Biochemist: A leucine in a loop near the target's C-terminus stands out, a greasy side chain beside a charged lysine. The target is a PBP domain-containing protein from Opitutaceae, and the binder is a nanobody, both numbered sequentially.

Target: MKTLLLMLALAASLGIARGQEVAFVVHPAVAESAVSAADIKNILLGTKTKWSSGPLRLVVQTDGAVHAKVIQQYAQRSPDQFDKYWKKQVFTGKGTMPAAAKNDAEVIAFVASTPGAFGYLAAASVTDKVKLLEVK

Starting nanobody: QVQLQESGGGLVQAGGSLRLSCAASGTISSFELMGWYRQAPGKERELVAGIFRSGSTVYADSVKSRFTISRDNAKNTVYLQMNSLKPEDTAVYYCAARPRGDSPGYYWGQGTQVTVSS

The two are predicted to dock like this:
Amino acid sequence: MKTLLLMLALAASLGIARGQEVAFVVHPAVAESAVSAADIKNILLGTKTKWSSGPLRLVVQTDGAVHAKVIQQYAQRSPDQFDKYWKKQVFTGKGTMPAAAKNDAEVIAFVASTPGAFGYLAAASVTDKVKLLEVK
Amino acid sequence: QVQLQESGGGLVQAGGSLRLSCAASGTISSFELMGWYRQAPGKERELVAGIFRSGSTVYADSVKSRFTISRDNAKNTVYLQMNSLKPEDTAVYYCAARPRGDSPGYYWGQGTQVTVSS
Repeated sequence: MKTLLLMLALAASLGIARGQEVAFVVHPAVAESAVSAADIKNILLGTKTKWSSGPLRLVVQTDGAVHAKVIQQYAQRSPDQFDKYWKKQVFTGKGTMPAAAKNDAEVIAFVASTPGAFGYLAAASVTDKVKLLEVK
Repeated sequence: QVQLQESGGGLVQAGGSLRLSCAASGTISSFELMGWYRQAPGKERELVAGIFRSGSTVYADSVKSRFTISRDNAKNTVYLQMNSLKPEDTAVYYCAARPRGDSPGYYWGQGTQVTVSS
């Protein structure tokens, strides 16, 4: 009885992230076909900045459930902590602010048009204009 | 150099099931990703499900737990089992395949209509 109530409370607290399947996409010319969770973290935090064949161009979402899920799961940060992290990196000269997208459609547009681009969006939003990565 | 042939579409009542199949033929025998996209009238073609050569899968939220993608690498065939169908699943379903190597584009089937009546 008590454990069932705890399980229901946990499910409710995860409701925003529940039912959001995310995907990672790159510009079609990127040779890599897969990334690890560690690679994704390093990309999001600006410590991985290159593909085998050239520069990596990260695009991040400005807000929303997909953004929150990806940042929490892969960068182990809240969206607010992630924003503060990047502001500090820029202020201290340790990085350049990533490109920003307001929604999944803007992620597609940026990734399709920008060699070396990496982005994230809802799985249902993936089109053939971008290359879907496997997460290993 | 690759032809993709879909089968298994049709008309079905809500709550019913269909199984889509897509066989690849031609000179390419290895695909890093095979999958299904769908297009409803007035909408963009959207990912339904994909399956990598490793067996890893990706699903759209709206179909997760109801649809199951699988592949038979020996036959170069991808399947989509669609259970608990809803009227909003009505669309043309397209098979897609991405070869291994330096070919970044997709090969596409001609599409098969799935119509779910209420």

How much of what follows is measured?

Structural biologist: None: the structures and the changes in binding are all computed. That leucine is the target's Leu132, and the nanobody approaches it with its CDR loops while its framework lies against neighboring parts of the target.

Biochemist: Ser56, in the binder's CDR2, hydrogen-bonds to the target's Glu134 and packs against it. Suppose Ser56Val goes in. What happens to binding?

Structural biologist: It is predicted to improve, and this mutant becomes the current lead. Valine gives up the hydrogen bond but still rests on Glu134, so a small nonpolar group may suit the glutamate's carbon stem better.

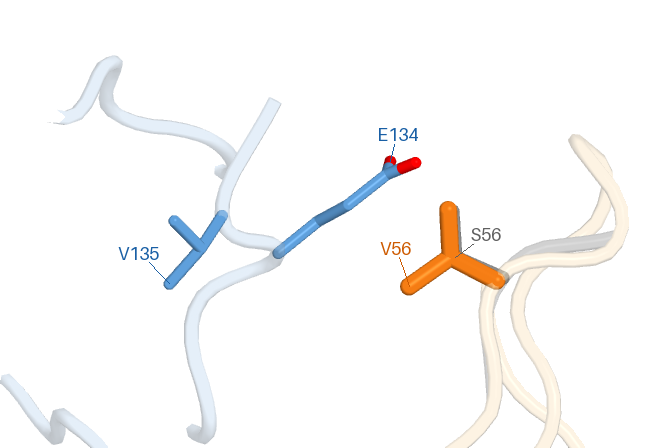
Ser56Val beside target Glu134 and Val135, with the old side chain gray, the new one orange and target residues blue. The close-ups each come from a single predicted structure, whose polar contacts are dashed; the discussion ignores those that don't recur across predictions.

Biochemist: Phe52, also in CDR2, lies across the target's Leu132, Leu133 and Glu134. Is Phe52Tyr worse than the current lead?

Structural biologist: Yes, far worse in the prediction, and the complex has no reliable arrangement. Perhaps the added hydroxyl finds no room or partner there.

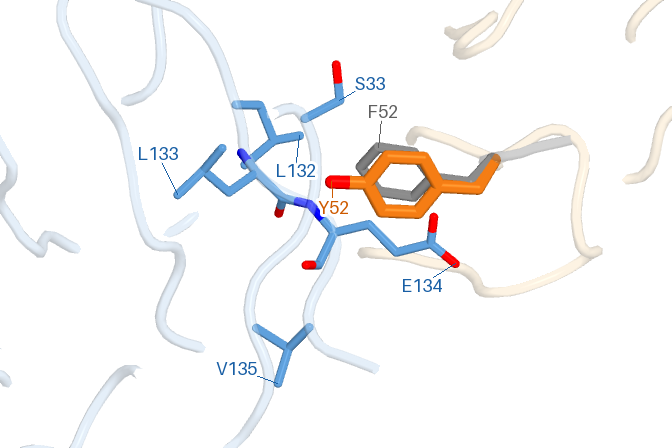
Phe52Tyr overlaid on the earlier pose, with target Leu132, Leu133 and Glu134.

Biochemist: Would Phe52Ile, against those same three residues, be a gain or a loss?

Structural biologist: A large predicted loss, with the binder's placement uncertain. Isoleucine is hydrophobic too, so the flat ring's shape probably matters.

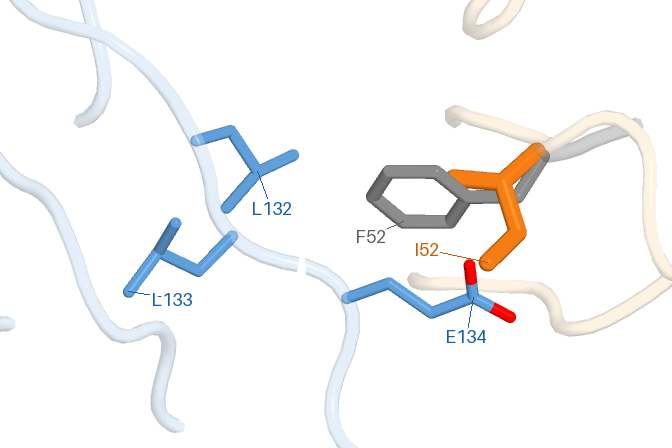
Phe52Ile overlaid on the earlier pose, with target Leu132, Leu133 and Glu134.

Biochemist: Glu32, in the binder's CDR1, hydrogen-bonds to the target's Ser33. Should I prioritize Glu32Thr?

Structural biologist: No, predicted binding falls. Threonine only grazes Ser33, so the missing hydrogen bond is a plausible cause. The binder's Leu47 also trades contacts with target Ala123 and Ala124 for a backbone bond to Val126, and its Tyr59 gains one to target Glu21.

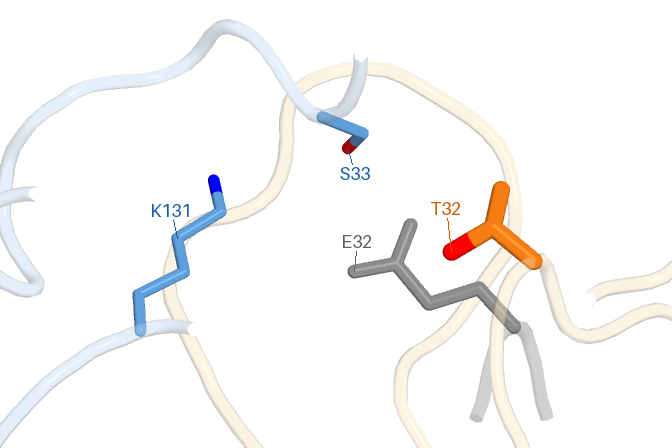
Glu32Thr with target Ser33 and Lys131.

Biochemist: Suppose Phe52Gly removes the ring that covers target Leu132 through Glu134. What then?

Structural biologist: Binding is expected to weaken sharply, and no trustworthy pose emerges. Glycine presumably leaves that surface bare and loosens the loop.

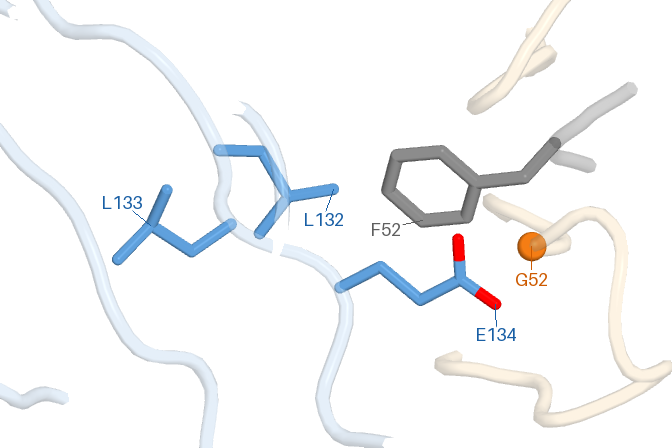
Phe52Gly with target Leu132, Leu133 and Glu134.

Biochemist: Arg98, in the binder's CDR3, hydrogen-bonds to the backbone of target Leu132. Is Arg98Ala worse than the current lead?

Structural biologist: Yes, predicted to be much worse, with no dependable docking. A methyl group cannot make that bond, which may be an anchor.

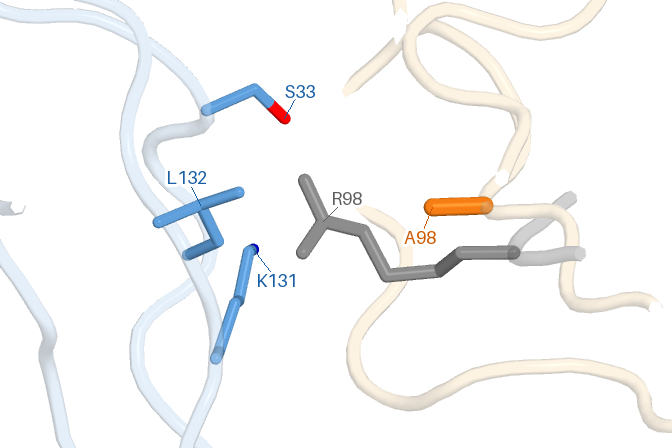
Arg98Ala with target Ser33, Lys131 and Leu132.

Biochemist: Arg98Lys puts a different positive group in place of that backbone partner. Gain or loss?

Structural biologist: A large computed loss. Lysine packs against the target's Lys131, like charge beside like, without bonding to Leu132, and binder Leu47 loses its hold on Ala123 and Ala124. Arginine's guanidinium group seems to offer a reach and geometry that charge alone cannot replace.

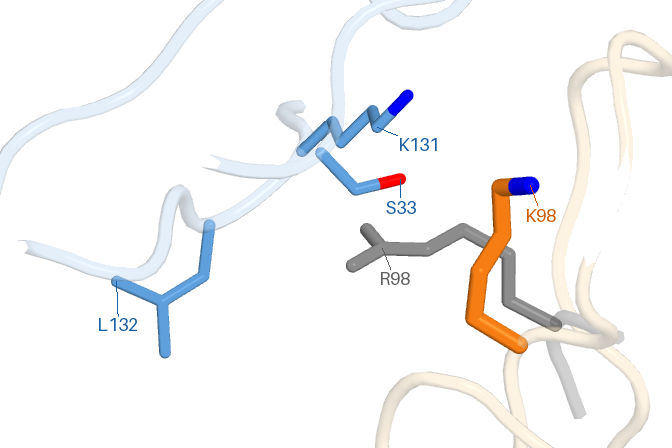
Arg98Lys with target Ser33, Lys131 and Leu132.

Biochemist: Should I prioritize Phe52Thr, a small polar residue where the ring meets target Leu132 through Glu134?

Structural biologist: No, predicted binding drops steeply and the pose is unresolved. Threonine is probably too short to span that stretch.

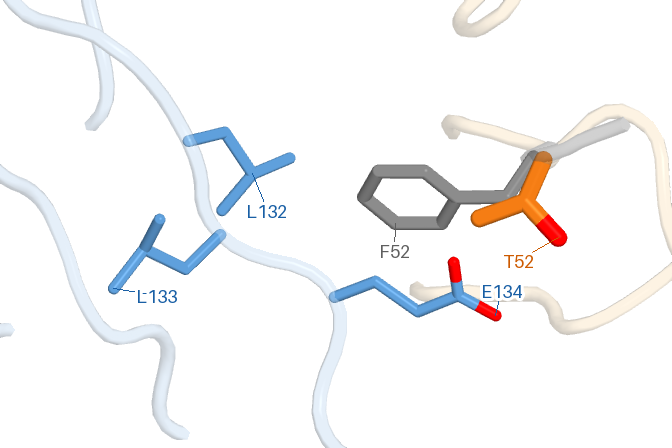
Phe52Thr overlaid on the earlier pose, with target Leu132, Leu133 and Glu134.

Biochemist: The binder's Tyr59, in CDR2, just brushes target Glu21 and Ala123. Suppose we swap in alanine, Tyr59Ala?

Structural biologist: Binding would probably weaken. Ala59 makes a backbone hydrogen bond to Glu21, binder Val58 gains contact with target Leu132, and Leu47 again shifts from Ala123 and Ala124 to Val126. These contacts don't clearly explain the decline.

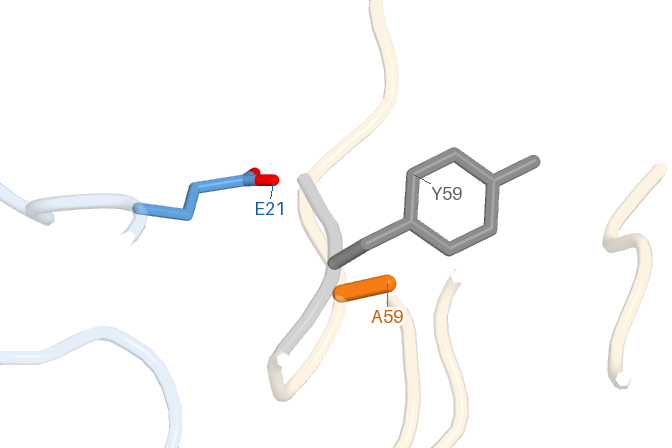
Tyr59Ala with target Glu21.

Biochemist: Is Arg98Trp, replacing the residue bonded to the target's Leu132 backbone, worse than the current lead?

Structural biologist: Yes, far worse as modelled, with no credible placement. The rigid indole likely cannot put its hydrogen-bond donor where arginine does.

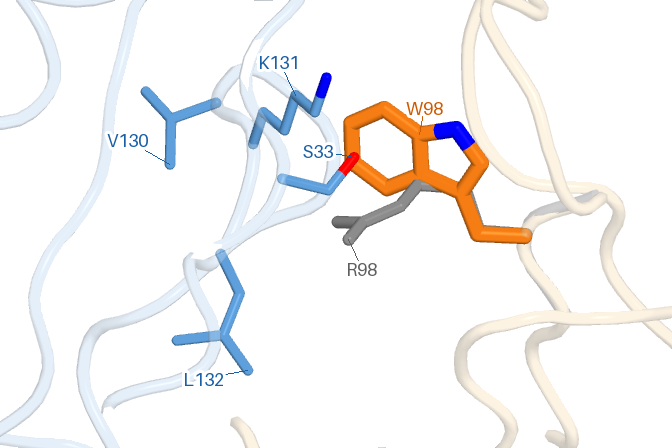
Arg98Trp overlaid on the earlier pose, with target Ser33, Val130, Lys131 and Leu132.

Biochemist: Glu32Asp shortens the side chain that bonds to target Ser33. Gain or loss?

Structural biologist: A predicted gain, so the current lead now carries Ser56Val and Glu32Asp. Aspartate keeps the hydrogen bond, perhaps with less flexibility to give up. The binder's framework Glu44 now packs on target Thr127 and forms a salt bridge with Lys129, though close to the like-charged Asp128. Leu47 leaves Ala123 and Ala124 here too, so that change alone doesn't decide an outcome.

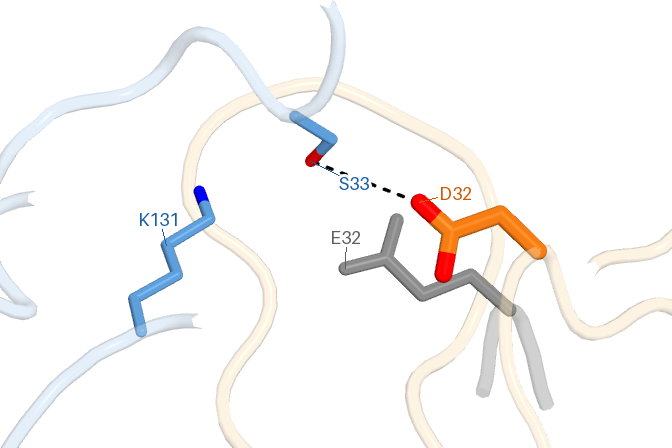
Glu32Asp with target Ser33 and Lys131.

Biochemist: In this lead, Arg98 packs on target Lys131 as well as bonding to Leu132. Should I prioritize Arg98Trp on this background?

Structural biologist: No, computed binding falls heavily, and the pose is again unreliable. Tryptophan's bulk apparently cannot replace that bond on either background.

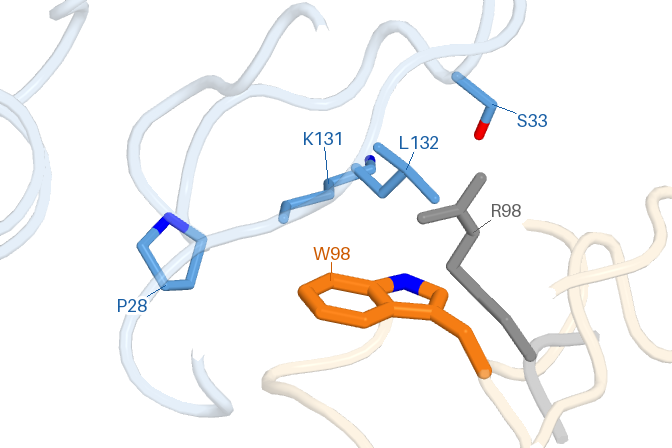
Arg98Trp with target Pro28, Ser33, Lys131 and Leu132.

Biochemist: The binder's Leu33, in CDR1, packs against target Leu132. Suppose Leu33Gln is introduced?

Structural biologist: Binding is expected to be much weaker. Glutamine hardly reaches Leu132. The binder also loses Arg98's bond to that residue, Arg45's salt bridge with target Asp128 and Ser103's contact with target Ala31. The leucine pair may hold the surrounding contacts in register.

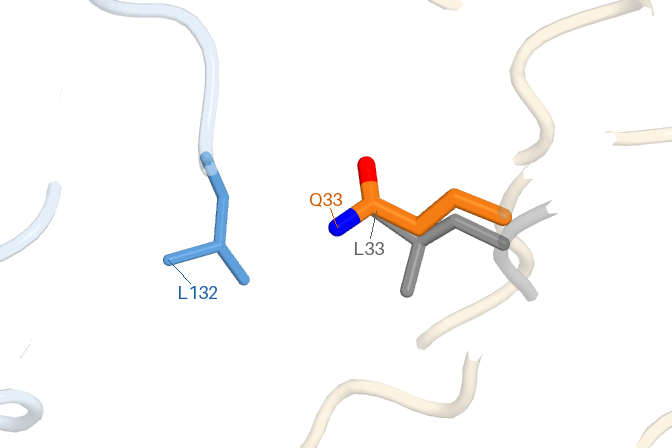
Leu33Gln with target Leu132.

Biochemist: Is Phe52Ser, trading the ring on target Leu132 through Glu134 for a small hydroxyl side chain, worse than the current lead?

Structural biologist: Yes, the prediction is far worse and settles on no convincing pose. Serine offers little nonpolar surface to the leucines, which likely accounts for it.

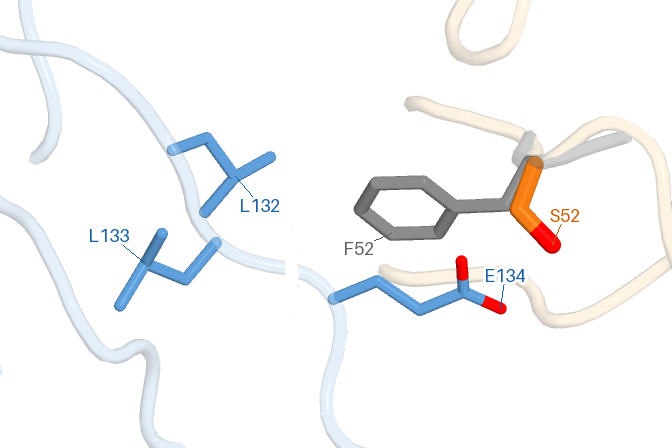
Phe52Ser overlaid on the earlier pose, with target Leu132, Leu133 and Glu134.

Biochemist: Gly101, in the binder's CDR3, lightly touches target Ala31 and Ser33. Would Gly101Asp be a gain or a loss?

Structural biologist: A large predicted loss. Aspartate finds no lasting partner, and binder Ser103 comes off Ala31. The loop may need glycine's flexibility, or may not tolerate another negative charge beside its own Asp102.

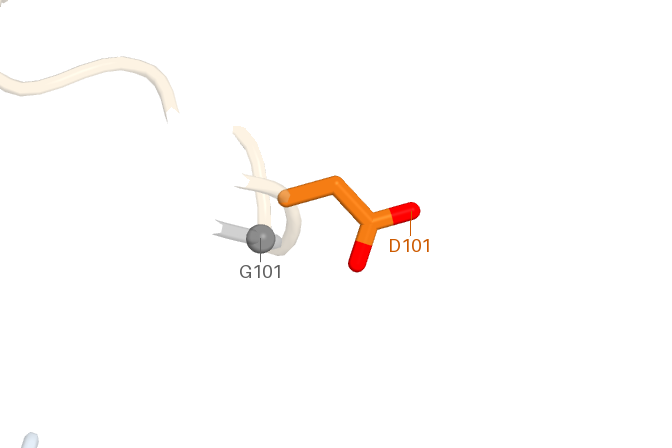
Gly101Asp, with the earlier binder overlaid on the new pose and no target residue near enough to draw.

Biochemist: Should I prioritize Phe52Asn, an amide in place of the ring over target Leu132 through Glu134?

Structural biologist: No, predicted binding is far lower, with the docking undetermined. A short polar amide probably cannot mimic a broad hydrophobic face.

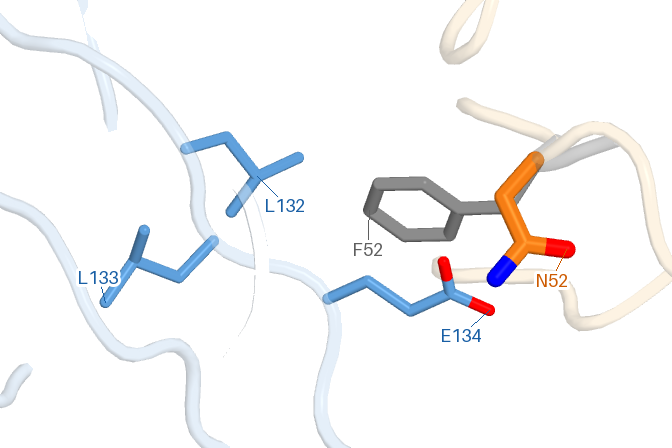
Phe52Asn overlaid on the earlier pose, with target Leu132, Leu133 and Glu134.

Biochemist: Which design comes out best overall?

Structural biologist: The mutant with Ser56Val and Glu32Asp. It is predicted to bind far better than the start, with a confidently modelled interface, although Val56 no longer shows a clear target contact.

Final nanobody: QVQLQESGGGLVQAGGSLRLSCAASGTISSFDLMGWYRQAPGKERELVAGIFRSGVTVYADSVKSRFTISRDNAKNTVYLQMNSLKPEDTAVYYCAARPRGDSPGYYWGQGTQVTVSS

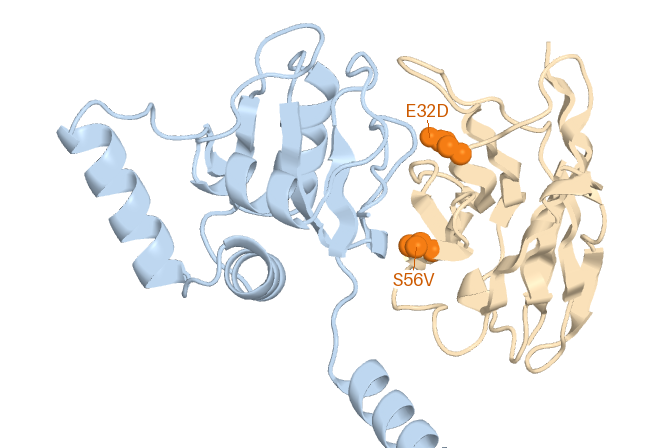
The final complex, target pale blue and binder pale orange, with the side chains changed from the start as orange spheres.

Biochemist: So what does this target want from a binder?

Structural biologist: The predictions favor a binder built around the target's Leu132, with Phe52 and Leu33 packed against it and Arg98 bonded to its backbone. They prefer a short acid at binder position 32 for target Ser33, valine over serine at 56, and keeping Tyr59 and Gly101.

The framework adds contacts that no swap tests directly. Its Arg45 and Leu47 pair backbones with target Asp128 and Val126, while Glu44, Arg45 and Lys64 form salt bridges with target Lys129, Asp128 and Glu21, respectively.

The predictions argue against removing the carboxylate at binder position 32, putting a polar residue at 33 or an acid at 101, and replacing Phe52 or Arg98, even with relatives as close as tyrosine and lysine.